Designing a minibinder for a bacterial Knr4/Smi1-like domain-containing protein

Target sequence: MWKSYIQSVTKGYHFKEPAHLADIQRIQKELRVDLPQDLRTLFNETNGVFDEFNCPLIWSVDQIVKDNLFFRNSEDYKDIYMPFDHLLFFSDSGAGDLFGYPILNGQIQRDDIFVWDHESDSRTWVASSLQDFIEGWANDRISI

Starting binder, 87 residues: MLFELLDEIYEFVKDDSEQKEKYEKIKELLNKEDISNEDYKLIMYLLFEILDASNDQELADVGFAFMRELAKQYAEYLKEKKKKEGQ

In silico complex, binder last:
């Protein structure tokens, strides 16, 4: 279970109530992609994962919807960054970099996680799964 | 192993002129003497475009293996570049 796992590898993180089904369905409706299984099971346990300062390790469903739409549709970003159509963002570094799942052919077919580096606009592989991502964060392999 | 993966990608795109053009651009950028951040981001993006246009699971497997290997080698390249510039 995600809560037990996260508590076993990290300290000081807290959880929220499970995400409402209607909120999870907004991802499919608004972002036109099904959640990867790992995120779906996590959201059935908690609507995001937050540090002691209430900063998210894993975004809430509402933040996923809002921020992915923002990056995909921002007129200010069209001339600066390559399109964000290939990524579903669900986490951030706290310094502007975003972590996400690759979207290919309208689907998330793999568990791999990439980082978008806001300074260079690069899209780079960082983890093989959500579990690997959380472990990498806990042991500073994936640093801010 | 990076160039072996690139050769495998070619076999999936060689008969599609639009995707082949993206492949040739990736190859061109990888052969530059000095690969900039702009070059690296374009390589990754074009590869995403190639994979997105395909409905082929085998191509997706090869493409992600290529992306992982390229990220590793580019990080090593940048490390060596900083070492030379810091002398």
């Amino acid at each position: 279970m995600w809560k037990s796992y996260i508590q076993s590898v990290t300290k000081g993180y807290h959880f929220k109530e499970p995400a409402h089904l209607a909120d999870i369905q907004r991802i499919q409706k608004e972002l036109r992609v099904d959640l990867p299984q790992d995120l779906r099971t996590l959201f059935n346990e908690t609507n995001g994962v937050f540090d002691e300062f209430n900063c998210p390790l894993i975004w809430s469903v509402d933040q996923i919807v809002k921020d992915n739409l923002f990056f995909r549709n921002s007129e200010d970003y069209k001339d600066i960054y390559m399109p964000f159509d290939h990524l579903l963002f669900f986490s951030d570094s706290g310094a502007g970099d975003l972590f996400g799942y690759p979207i290919l052919n309208g689907q998330i077919q793999r568990d791999d996680i990439f980082v978008w580096d806001h300074e260079s606009d690069s899209r780079t592989w960082v983890a093989s799964s959500l579990q690997d991502f959380i472990e990498g964060w806990a042991n500073d392999r994936i640093s801010i | 192993m990076l160039f072996e993966l690139l050769d495998e990608i070619y076999e999936f795109v060689k008969d599609d002129s639009e995707q082949k053009e993206k492949y040739e651009k990736i190859k061109e950028l990888l052969n530059k003497e000095d690969i900039s951040n702009e070059d690296y981001k374009l390589i990754m993006y074009l590869l995403f475009e190639i994979l997105d246009a395909s409905n082929d699971q085998e191509l997706a497997d090869v493409g992600f293996a290529f992306m992982r290997e390229l990220a590793k080698q580019y990080a090593e390249y940048l490390k060596e570049k900083k070492k030379k510039e810091g002398q």

The site spans strands and loops of the target. From binder helix 3, K41 pairs with target D121, Y45 rests on target M82, P83 and H86, and F48 meets target H86, F114 and R123. From helix 4, F64 covers target P102, L104 and F114, while D61 pairs with target R110.

All structures and binding changes here are computed, not measured. Mutations are always in the binder, and the running best changes only when a trial improves on it.

1. Problem: If the binder carried K41R+E49L+R68K, would it bind more strongly? Solution: No, predicted binding weakens. R41 keeps the salt bridge to target D121 and adds a hydrogen bond to the target I80 backbone, and K68 still lies against target W125. L49, however, cannot hydrogen-bond to target H86. That loss may outweigh the gain, though this trial alone cannot assign blame.

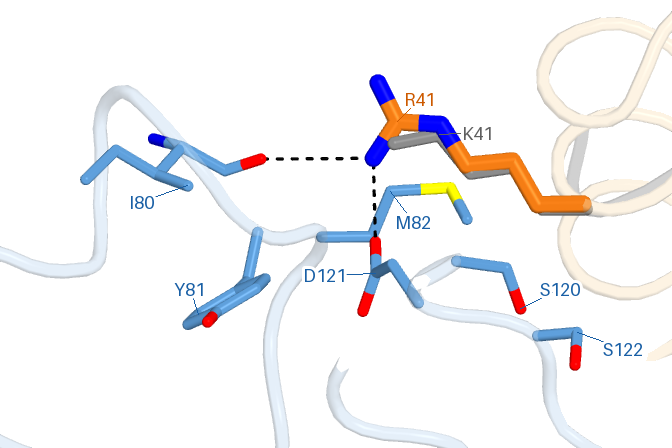
K41R near target I80, M82 and D121, with the old side chain gray, the new one orange and target residues blue. These views use one predicted model apiece and draw its polar contacts as dashes; the description keeps to bonds found in a majority of the models.

2. Problem: Would swapping the running best for Y40T+M44W+M67R improve our hit? Solution: No, it is a large predicted setback. Beforehand, Y40 contacts target S122 and T124, M44 grazes target R123, and M67 rests on target F114. The variant cannot be placed reliably. Crowding by tryptophan or a charge beside the target's phenylalanine could each contribute.

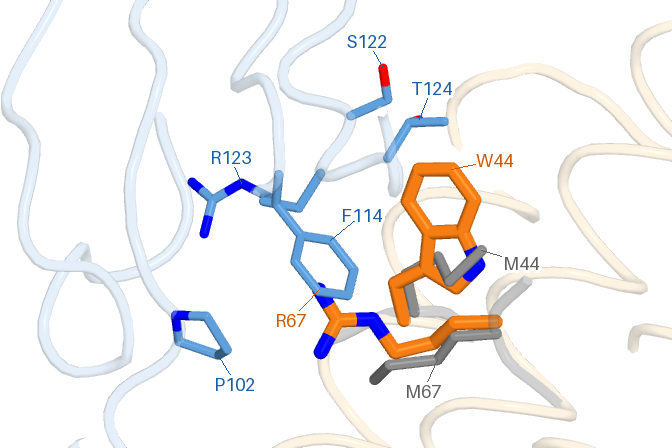
M67R and M44W overlaid on the earlier pose, near target P102, F114 and R123.

3. Problem: Does R68K alone reduce binding? Solution: No, predicted binding holds. Both long, positive side chains lie against target W125, which may make them interchangeable here. Elsewhere, N37 gains a hydrogen bond to the target S120 backbone, and Y40 loses its bond to target T124.

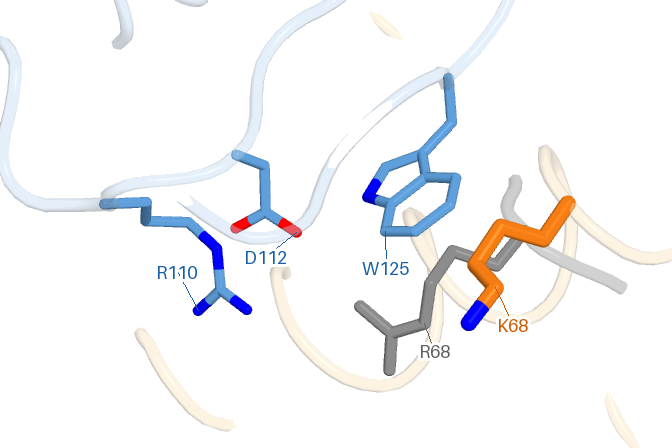
R68K beside target R110, D112 and W125.

4. Problem: With Q57I, would binding get stronger? Solution: No, it is expected to weaken. Glutamine only brushes target Q109 and R110, and isoleucine makes no lasting contact. A hydrophobic group may suit this polar edge poorly, but such faint contacts explain little.

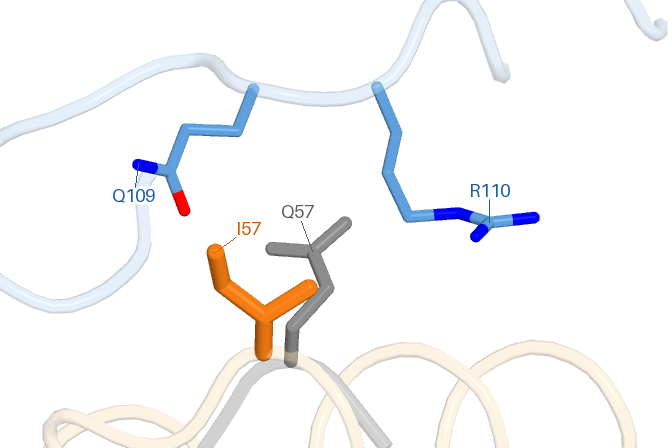
Q57I near target Q109 and R110.

5. Problem: Would adopting E49L alone improve our hit? Solution: No, the model predicts a large setback. The hydrogen bond to target H86 gives way to a glancing touch, suggesting that this polar link matters. The same mutation costs less in trial 1, so its companions there may partly compensate.

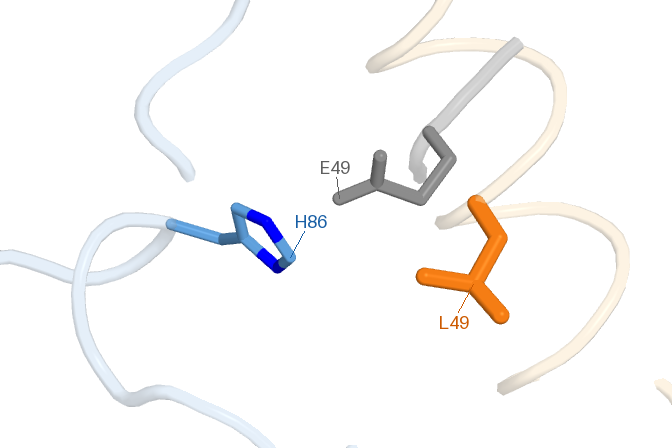
E49L beside target H86.

6. Problem: Does E49D reduce binding? Solution: Yes, predicted binding falls sharply. Aspartate keeps the charge but loses the hydrogen bond to target H86, and L42 also leaves target M82. Since aspartate is one methylene shorter, charge without reach seems insufficient.

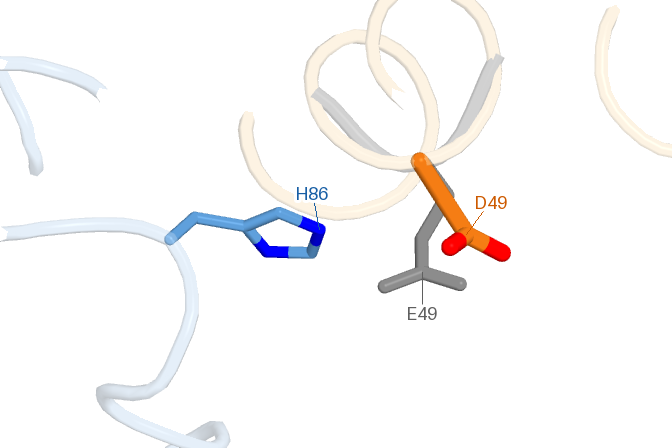
E49D beside target H86.

7. Problem: If the binder carried K41L+Y45T+N55S, would it hold more tightly? Solution: No, modelled binding is far weaker, and no dependable placement emerges. Leucine cannot replace the salt bridge from K41 to target D121, and threonine lacks the ring that Y45 lays over target M82, P83 and H86. Either loss seems likelier to matter than changing N55, which only skims target N105, but none is tested alone.

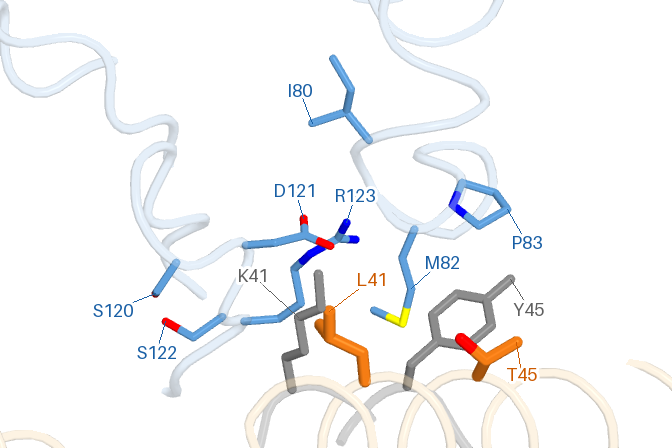
K41L and Y45T near target M82, P83 and D121.

8. Problem: Would swapping the running best for A60E improve our hit? Solution: Yes, it is a predicted improvement. Alanine has no steady partner, whereas glutamate reaches target L104. Its longer side chain plausibly offers methylene groups to the leucine while leaving the charge in water. A60E is carried forward.

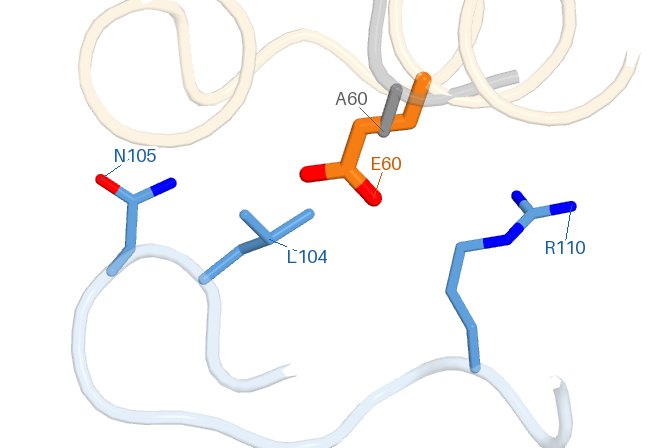
A60E near target L104, N105 and R110.

9. Problem: Does Y74T reduce binding? Solution: No, computed binding is about unchanged. Neither residue touches the target consistently in this comparison, so removing the ring appears to cost little. Y74 stays.

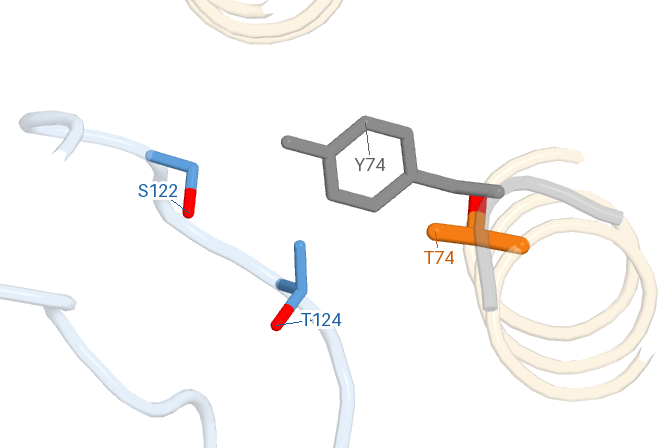
Y74T near target S122 and T124.

10. Problem: If the binder carried N37T, would binding strengthen? Solution: Yes, it is predicted to strengthen. Threonine makes less contact with target S120 than asparagine does, so the benefit may be indirect. The S54 backbone gains a hydrogen bond to target N105, and R68 forms a salt bridge with target D112, though it also nears the like charge of target R110. Meanwhile Y40 leaves target S122 and T124, and E60 leaves target L104, so the balance is hard to read. N37T joins A60E in the running best.

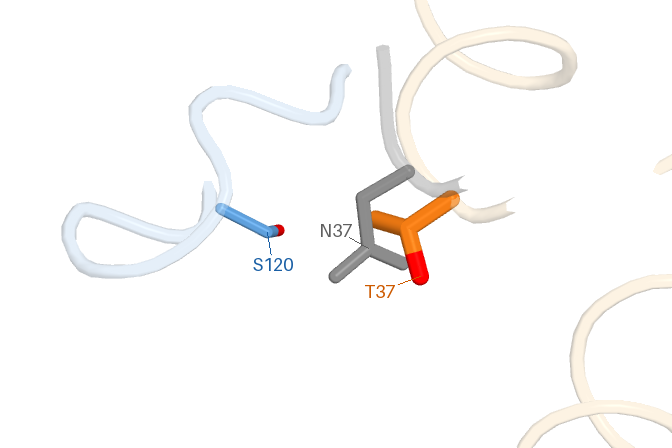
N37T beside target S120.

11. Problem: Would moving to D61W improve our hit? Solution: No, it is a severe predicted setback, with no reliable bound arrangement. Aspartate forms a salt bridge with target R110. Tryptophan removes the charge and adds bulk, either of which could unsettle helix 4 on the target.

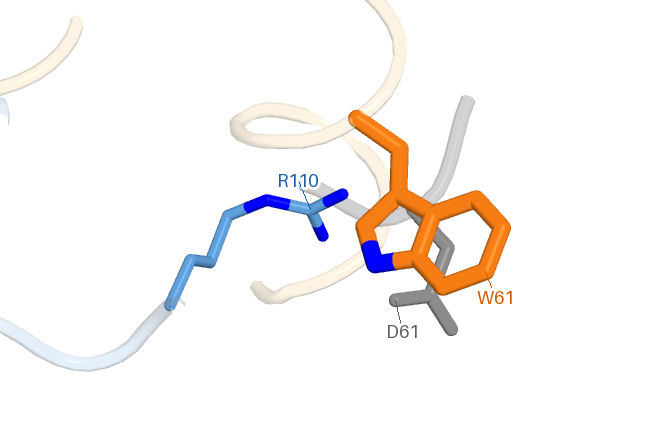
D61W beside target R110.

12. Problem: Does Y74K reduce binding? Solution: No, binding is expected to hold. In the present running best, Y74 lies against target S122 and T124. Lysine hydrogen-bonds to both instead, and E60 regains target L104. The exchange looks even, and Y74 stays.

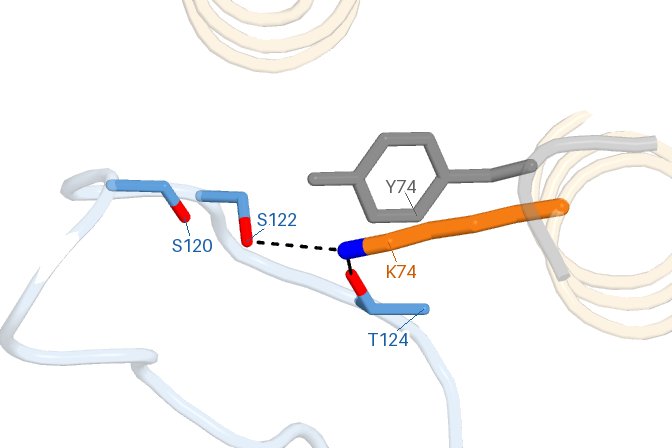
Y74K near target S120, S122 and T124.

13. Problem: With T37N+M44Y+Q73G, would binding get stronger? Solution: No, predicted binding weakens greatly. Yet N37 hydrogen-bonds to target S120, and Y44 extends methionine's contact with target R123 to target F114 and T124. Position 73 stays off the interface. These contacts do not explain the drop. Undoing N37T, crowding at position 44 or loosening helix 4 with glycine might.

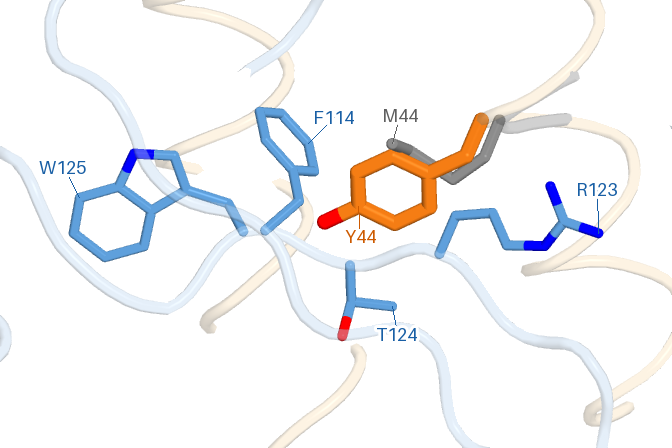
M44Y among target F114, R123, T124 and W125.

14. Problem: Would swapping the running best for Q57E improve our hit? Solution: No, the prediction is a lateral change. Both residues merely graze target R110, and the new charge forms no salt bridge. Alongside trial 4, this hints that a polar, glutamine-shaped residue suffices.

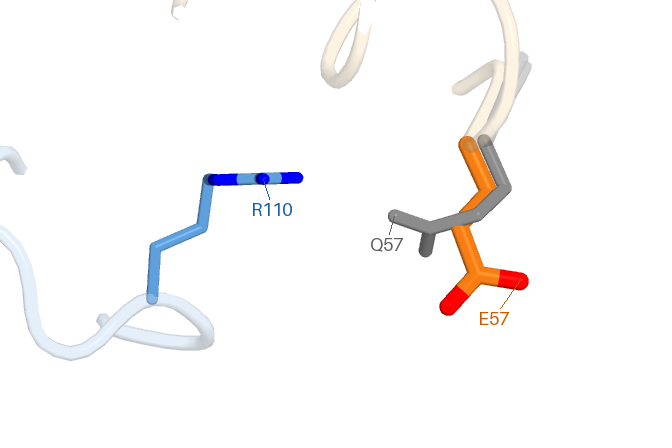
Q57E beside target R110.

15. Problem: Does M44L+F48S+A71T reduce binding? Solution: Yes, modelled binding drops steeply, and the binder shifts. S48 gives up the ring's contacts with target H86 and F114, L44 moves from target R123 to target M82 and H86, and T71 hydrogen-bonds to the target R123 backbone. K41 loses target M82 and D121. Removing an aromatic anchor is a plausible cause, though it is not isolated.

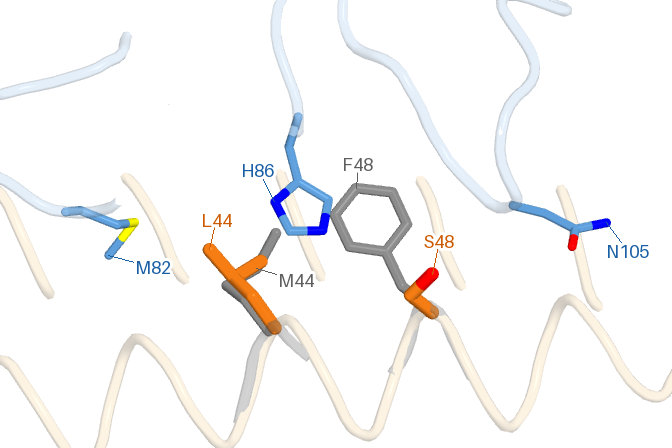
F48S and M44L near target M82, H86 and N105, with the old binder overlaid on the new pose.

16. Problem: If the binder carried K27R+T37Q+M44P, would binding get stronger? Solution: Yes, predicted binding strengthens. Q37 settles against target S120, which threonine only brushes, P44 keeps the contact with target R123, and position 27 remains off the interface. F48 gains target P102 and E60 regains target L104, while Y74 loses target T124. Proline usually disturbs helices and might adjust the fit of helix 3, but no single mutation can take the credit. All three are kept.

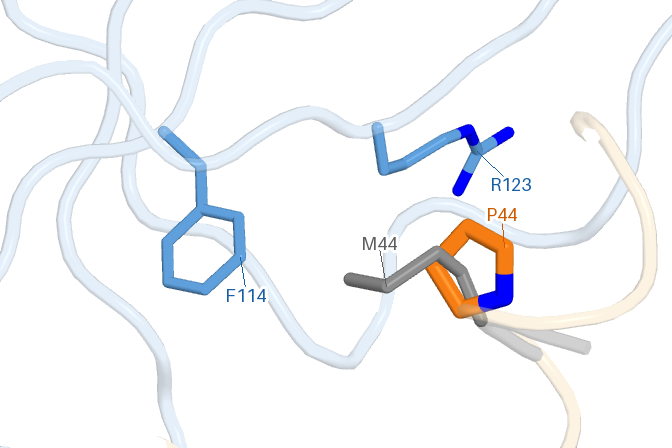
M44P near target F114 and R123.

The overall best design carries K27R+N37Q+M44P+A60E. Its interface is confidently modelled, and it is predicted to bind far better than the start.

Final sequence: MLFELLDEIYEFVKDDSEQKEKYEKIRELLNKEDISQEDYKLIPYLLFEILDASNDQELEDVGFAFMRELAKQYAEYLKEKKKKEGQ

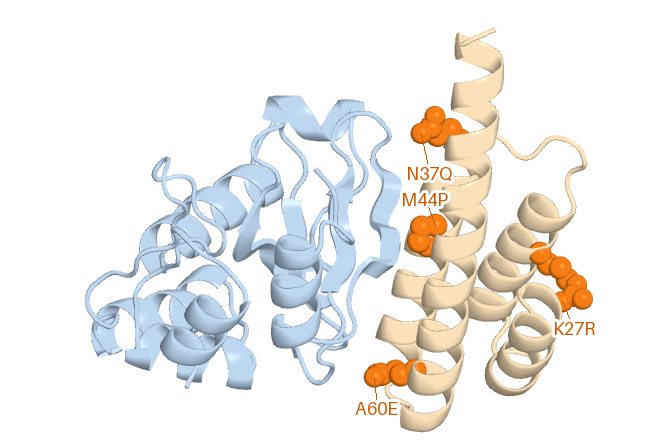
The final complex, with the target pale blue, the binder pale orange and the side chains changed by K27R+N37Q+M44P+A60E as orange spheres.

The predictions favor an aromatic core on the binder: Y45 on target M82 and P83, F48 on target H86, P102 and F114, and F64 on target P102, L104 and F114. K41 flanks it against target M82 and D121. Support for K41, Y45 and F48 comes from combined mutations, and for F64 from contacts alone.

Around that core, they favor a full-length glutamate at 49 for target H86, aspartate at 61 for target R110, and glutamate over alanine at 60, near target L104. Position 37 does well with threonine, or with glutamine alongside R27 and P44. Position 68 accepts either arginine or lysine, and 74 is tolerant. The predictions argue against shortening E49, putting hydrophobic residues at 49, 57 or 61, and combinations that strip core rings or place a large aromatic at 44.